Student: The target is a DOMON-like domain-containing protein from Alphaproteobacteria.

Target sequence: MHVDLICHPDTPARSVERIRATFAPSGYRPTMLEYRVFASGGLAVPTPGRVERSGELWKTTCFELFTREVPDDSYFEFNFSPSRAWAAYRFDSYRKGMRDLPLAPPKIDFWSDVTGCSLRVALDLIAPWTGPSRSGLSAVIEEVDGTKSYWALANPNPEKPDFHHPDCFAIELPPLV

Starting minibinder: MELFDKFRELAKKLTVEELKAEIKKEFKERGVDVDVDEVFNGPGDPEITLQMAMVLYEEELAKLQ

Predicted complex (target, then binder):
């Protein structure tokens, strides 16, 4: 499925015009993700490196997937950097009980062109796809002038971006297995 | 099924541009009206690109089966 992310009104972008996410979860194949950033100006992206687990990726340009199985309070967060660094976490409930989620390293492609940049991910994730699920897609974009903008499926708090907010988990899916 | 196995094997050997050309040829010969340029527009890994295309065009590709 294709969906446009919504820029948080309190963090306006300077040259980023649109972010389109593509979300293709599967119960028996890798979950496929694509984030396409349409920008008229320079983006501050890290140098591409090897695929490796790392922390605090949200401090620079970072693409994110949140997902949970309904009706669980627990959820997963996945962070992907243009450098091909990644992180995967499990939370027991809203921002509580955070810990690393064991996961095979995802495959990550990143590239830039005249229209902006793109990130593609093949993520080997089976739970939560065995039951009904809710998912959120988000991005933090840093521009060369230091502007940071926060993009999500919803912006329920008008004063502050909060990708962990339940309303941001706006994609509802039946069991895929 | 045979066609998708062919594409998977080609993705191991071909560039994204070469794979795109083979897929367009097969779609045209089979009357599938899908523009794959958007998915095959980057320099990414051919296998990741193919997997993205197969997921995004699942309904159209089902006509080839």
């Amino acid at each position: 499925m294709h969906v446009d992310l919504i820029c948080h009104p309190d963090t306006p972008a300077r040259s980023v015009e649109r972010i389109r996410a593509t979300f293709a979860p599967s119960g028996y194949r890798p979950t496929m993700l694509e984030y396409r950033v349409f920008a008229s100006g320079g983006l501050a992206v890290p140098t591409p490196g090897r695929v490796e687990r790392s922390g605090e990726l949200w401090k620079t340009t970072c693409f994110e997937l949140f997902t949970r199985e309904v009706p669980d309070d627990s959820y997963f967060e996945f962070n992907f950097s243009p450098s091909r660094a990644w992180a995967a976490y499990r939370f027991d409930s809203y921002r509580k009980g955070m810990r690393d989620l064991p996961l095979a390293p995802p495959k990550i492609d990143f590239w830039s062109d005249v229209t902006g940049c793109s990130l593609r991910v093949a993520l080997d994730l089976i739970a939560p796809w065995t039951g009904p699920s809710r998912s959120g897609l988000s991005a933090v974009i840093e521009e060369v002038d230091g502007t940071k903008s926060y993009w999500a499926l919803a912006n329920p708090n008008p004063e502050k971006p909060d990708f962990h907010h339940p309303d941001c988990f706006a994609i509802e899916l039946p069991p895929l297995v | 099924m045979e066609l998708f196995d062919k594409f998977r094997e080609l993705a191991k050997k071909l560039t994204v541009e070469e794979l795109k050309a083979e897929i367009k040829k097969e779609f045209k010969e089979r009357g599938v009206d899908v523009d794959v340029d958007e998915v095959f527009n980057g320099p990414g890994d051919p296998e990741i690109t193919l997997q993205m295309a197969m997921v995004l065009y699942e309904e159209e590709l089902a006509k080839l089966q």

Tutor: Every structure and binding outcome we discuss is computed, not measured.

Student: Tell me what G44H/Q51Y in the binder does to affinity for the target.

Tutor: Lowers it sharply, by prediction. In the starting design, our reference, loop residue Gly44 grazes target Asp109, and Gln51 in helix 4 rests on target Met32. Both replacements are bulkier, but the variant has no reliable pose, so neither can be singled out.

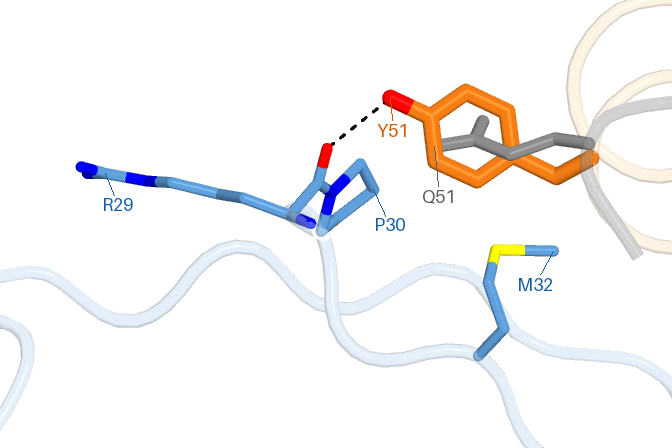
Q51Y near target Arg29, Pro30 and Met32, with the old side chain gray, the new one orange and target residues blue. Each close-up shows one of several predicted models, with close polar atoms joined by dashes; a bond that most other predictions lack is treated as absent in the text.

Student: Is binding preserved in the G44K variant?

Tutor: Yes, essentially preserved in the prediction. Lys44 makes no lasting contact where glycine brushed target Asp109. Elsewhere, binder Glu58 pairs with target Arg29 and binder Glu59 hydrogen-bonds to the target's Met1 backbone, while binder Met52 leaves target Glu34. The reference stays.

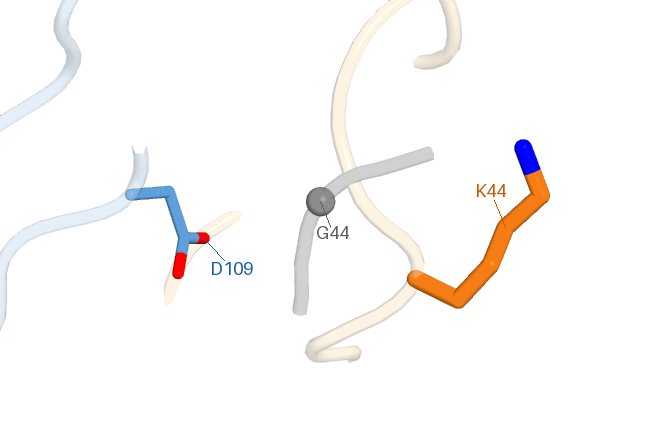
G44K beside target Asp109.

Student: Say we engineered M52Q into the binder. Gain, loss, or no real change?

Tutor: A predicted loss. From helix 4, Met52 packs against the target's strand residues Thr22, Met32, Glu34 and Arg120. Glutamine is similar in length but polar, and the pose becomes uncertain. This patch probably favors a hydrophobic side chain.

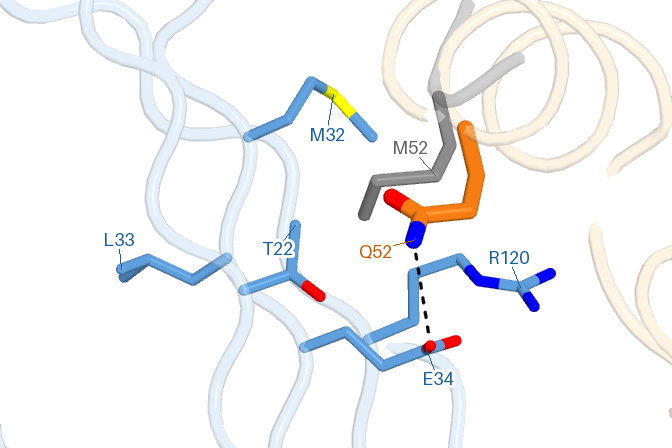
M52Q among target Thr22, Met32, Glu34 and Arg120.

Student: What does I48M do to affinity?

Tutor: Leaves it about unchanged in the model. Ile48, in helix 4, lies against target Lys107. The longer, flexible methionine also reaches target Asp109, Arg120 and Val121, but binder Met52 loses touch with target Glu34. Broader contact brings no evident benefit, so isoleucine stays.

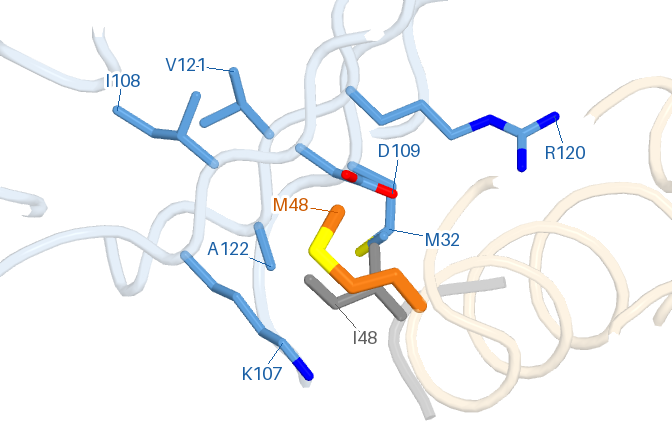
I48M with target Lys107, Asp109, Arg120 and Val121.

Student: Does binding hold up with G42E?

Tutor: Yes, it's predicted to be much the same. Loop residue Gly42 hardly touches target Trp111. Glutamate packs on that ring and forms a salt bridge with target Arg120, while binder Glu58 and Glu59 gain polar contacts. However, it also sits near target Glu34, and repulsion may cancel the benefit. It isn't kept.

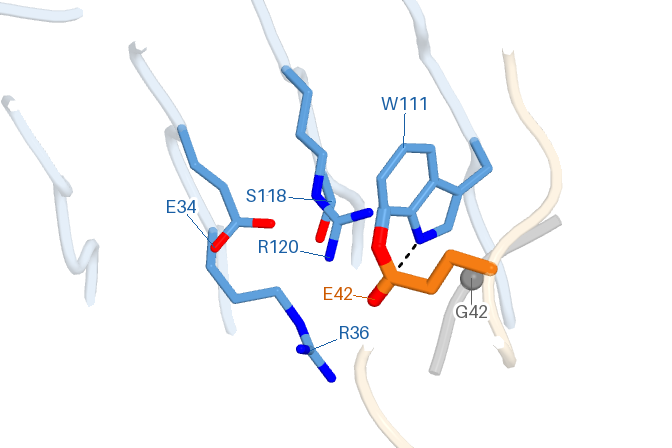
G42E near target Glu34, Trp111 and Arg120.

Student: Suppose we make L56D/E58D. Gain, loss, or no real change?

Tutor: A loss, the prediction says. In helix 4, Leu56 packs on target Thr22, while Glu58 has no steady partner in the reference. With short aspartates at both positions, no dependable pose emerges, and their effects can't be separated.

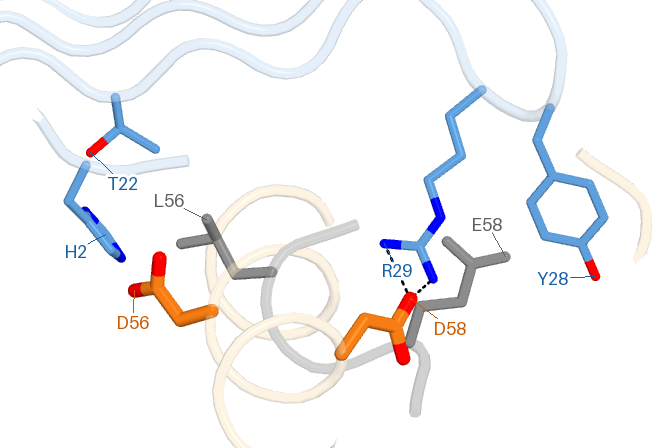
L56D/E58D with target His2, Thr22 and Arg29.

Student: Tell me what G44A/D45G does to affinity.

Tutor: Lowers predicted affinity greatly. Gly44 only skims target Asp109, but binder Asp45 makes a backbone hydrogen bond to it. Glycine still has the backbone atoms for that bond, so altered loop shape or flexibility could be responsible. Without a trustworthy pose, that remains a guess.

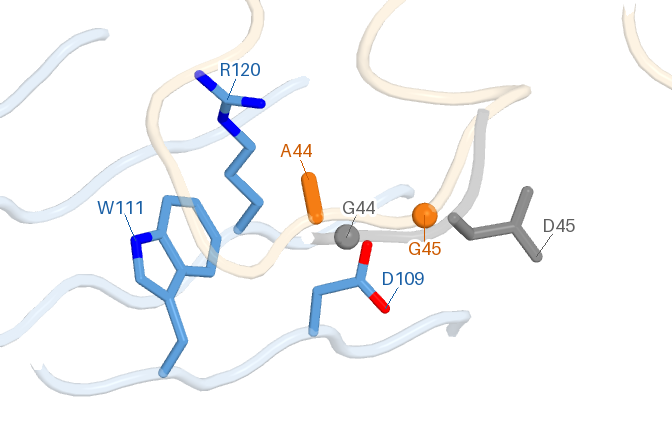
G44A/D45G overlaid on the reference pose, near target Asp109, Trp111 and Arg120.

Student: Is binding preserved in the Q51R/L56E variant?

Tutor: Preserved and improved, by prediction, so this becomes the reference. Arg51 keeps glutamine's contact with target Met32 and extends to target Pro30. Glu56 trades leucine's packing on target Thr22 for a hydrogen bond to target His2, despite lying near the like-charged target Glu34. Longer reach may help at both sites, though neither substitution is isolated. Binder Glu58 and Glu59 also engage target Arg29 and Met1, but they did that with G44K without a gain.

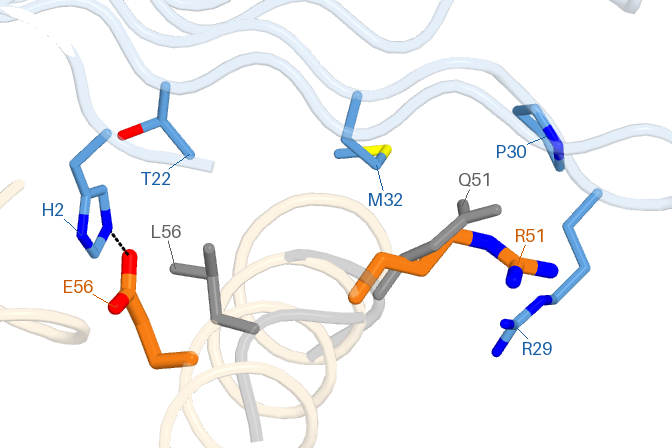
Q51R/L56E with target His2, Thr22, Pro30 and Met32.

Student: Say we put in E56Q/E58K. Gain, loss, or no real change?

Tutor: A large predicted loss, with no convincing pose. Glutamine removes the charge from the binder's partner for target His2. Lysine puts a positive charge where Glu58 formed a salt bridge with target Arg29. Repulsion there is plausible, but either substitution could contribute.

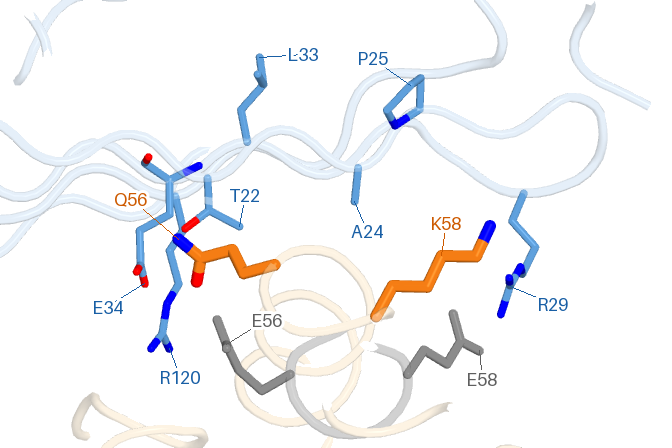
E56Q/E58K overlaid on the reference pose, near target Thr22, Arg29 and Glu34.

Student: What does R51Y do to affinity?

Tutor: Leaves it roughly unchanged, as modelled, so arginine stays. Tyrosine covers target Pro30 and Met32 as arginine did and adds target Arg29, while binder Met52 slips off target Thr22. Packing seems to matter more than charge here. This also suggests Tyr51 alone doesn't explain the first round, although the background differs.

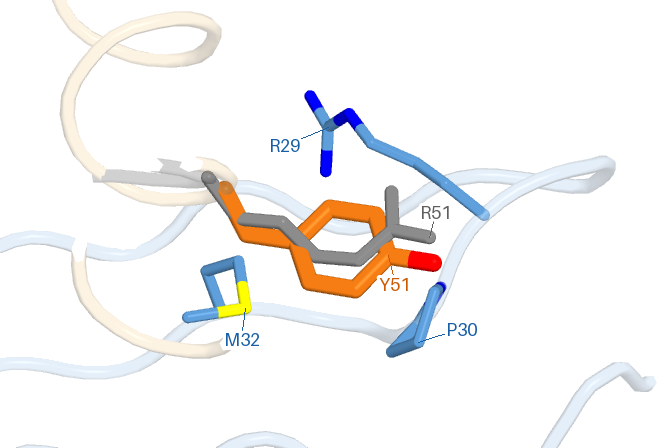
R51Y against target Arg29, Pro30 and Met32.

Student: Does the D45S/E56L variant preserve binding?

Tutor: No, predicted binding is greatly reduced. Ser45 retains the backbone hydrogen bond to target Asp109 and even adds another. Leu56 packs on target His2 but cannot hydrogen-bond to it as glutamate did, and binder Asn41 loses its hydrogen bond to target Asp113. Those losses may matter, though we can't divide the effect between the substitutions.

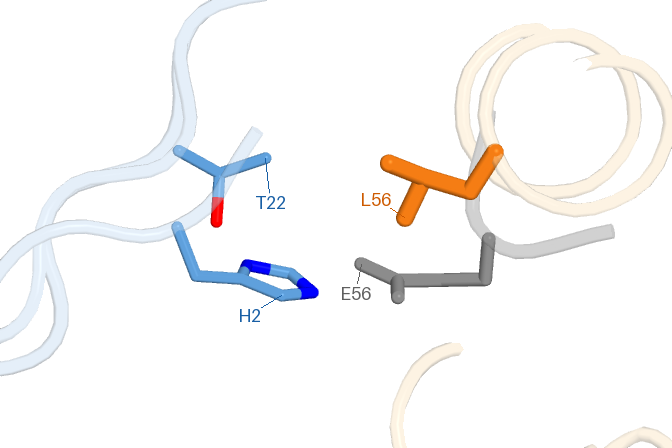
E56L beside target His2 and Thr22.

Student: Suppose we introduce P43A/P46I. Gain, loss, or no real change?

Tutor: A predicted gain, and it becomes the reference. Loop residue Pro43 packed on target Trp111, whereas alanine only brushes Trp111 and Arg120 of the target. Position 46, in helix 4, has no steady contact before or after, so direct contacts don't explain the gain. Removing the prolines may let the backbone settle differently, and binder Ile48 now reaches target Ile108.

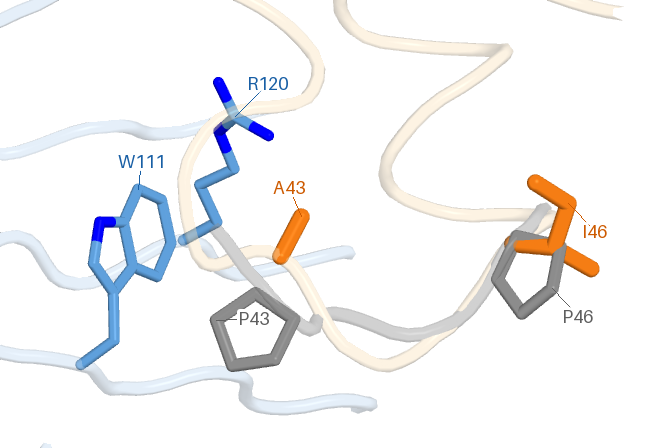
P43A/P46I near target Trp111 and Arg120.

Student: Tell me what T49V/E58D does to affinity.

Tutor: Lowers it in the prediction. At position 49, in helix 4, valine only grazes target Arg120, as threonine does in the reference. Asp58 loses the salt bridge to target Arg29, probably because it is shorter than glutamate. Binder Ile48 and Met52 also lose target Ile108 and Thr22, respectively. The salt bridge is a suspect, but valine isn't cleared.

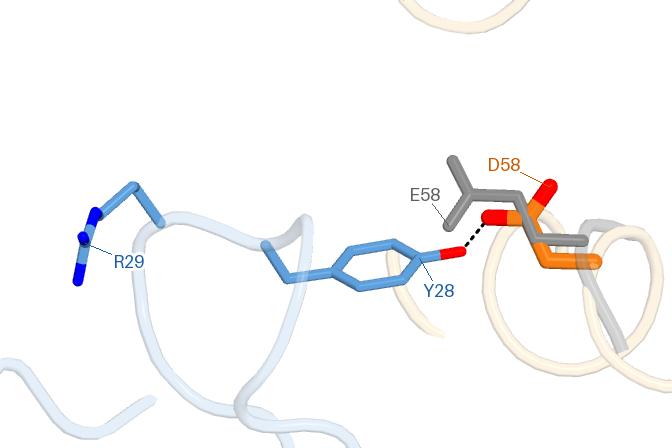
E58D near target Tyr28 and Arg29.

Student: Is binding preserved with A43M/M52D?

Tutor: No, it's predicted to fall steeply, and the pose is unresolved. Methionine adds bulk where Ala43 lightly touched target Trp111. Aspartate puts a short, charged group where Met52 packed on target Thr22, Met32, Glu34 and Arg120. Poorer packing and repulsion from that glutamate would fit the M52Q result, though Met43 may contribute too.

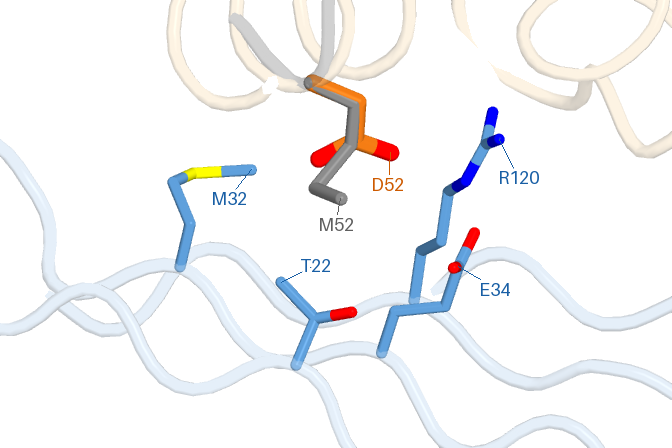
M52D overlaid on the reference pose, among target Thr22, Met32, Glu34 and Arg120.

Student: Say we engineered G44K into the current reference. Gain, loss, or no real change?

Tutor: A predicted gain, and we carry it forward. Where glycine just brushed target Asp109, Lys44 makes a backbone hydrogen bond to it, and binder Asp45 now packs against it too. The same substitution was neutral earlier, so its value depends on context. Perhaps removing the neighboring prolines lets the loop adopt a suitable shape.

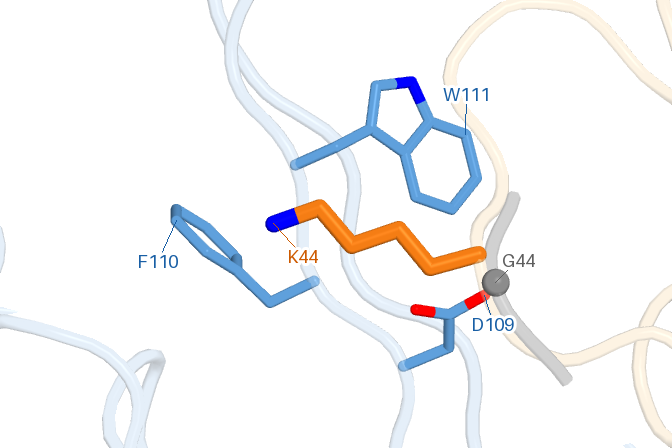
G44K with target Asp109, Phe110 and Trp111.

Student: What does A43I/V55A do to affinity?

Tutor: Lowers it substantially, by prediction. In this reference Ala43 packs on target Trp111, but the branched isoleucine holds no stable contact. In helix 4, Val55 covered target Ala24 and Met32, while the smaller alanine scarcely reaches Ala24. Both sites lose packing, so either could be responsible.

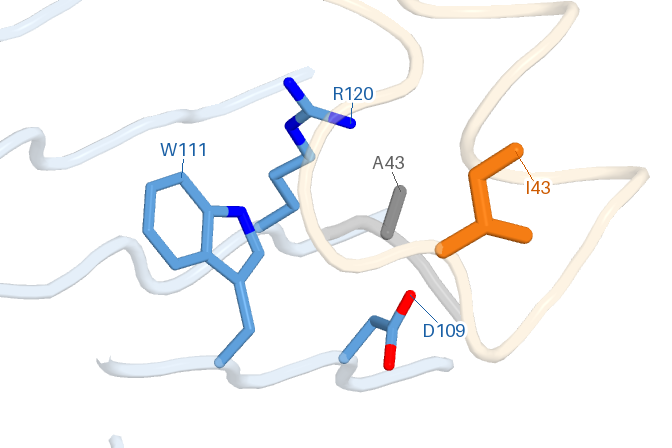
A43I near target Asp109, Trp111 and Arg120.

Student: Which design comes out best overall?

Tutor: The one combining P43A/G44K/P46I/Q51R/L56E. It is predicted to bind far better than the starting design, with a confidently modelled interface.

Final sequence: MELFDKFRELAKKLTVEELKAEIKKEFKERGVDVDVDEVFNGAKDIEITLRMAMVEYEEELAKLQ

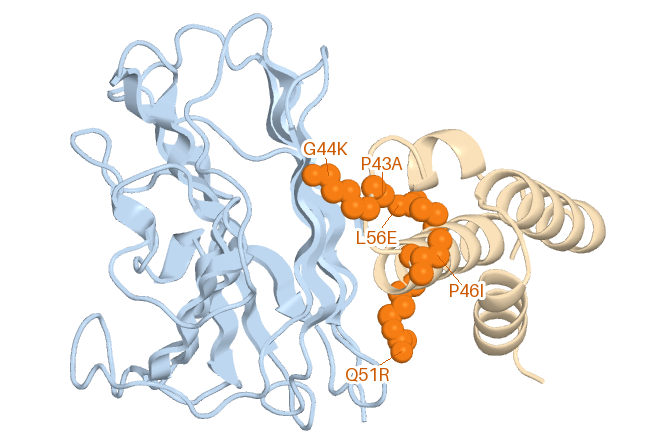
The whole final complex, with the target pale blue, the binder pale orange and side chains that differ from the start as orange spheres.

Student: So what does this target want from a binder?

Tutor: The predictions favor hydrophobic packing from helix 4 onto the target's strands: Met52 over Thr22, Met32, Glu34 and Arg120, Val55 over Ala24 and Met32, and Ile48 against Lys107, Ile108 and Arg120. Binder position 51 suits a large side chain, arginine or tyrosine, lying on target Pro30 and Met32.

Around that patch, they favor glutamates: binder Glu56 and Glu59 toward target His2 and Met1, Glu58 toward target Arg29, and Glu38 toward target Arg36.

They also favor backbone hydrogen bonds, from binder Val39 to target Arg120, Asn41 to target Trp111, and Lys44 and Asp45 to target Asp109. The preferred version of this stretch has a small Ala43 and no proline at 43 or 46.

The clearest thing to avoid is a polar residue at binder position 52. Shortening or reversing the charge of Glu58, replacing Asp45 or Glu56, shrinking Val55 and putting methionine or isoleucine at 43 also look risky, though that evidence comes only from paired substitutions.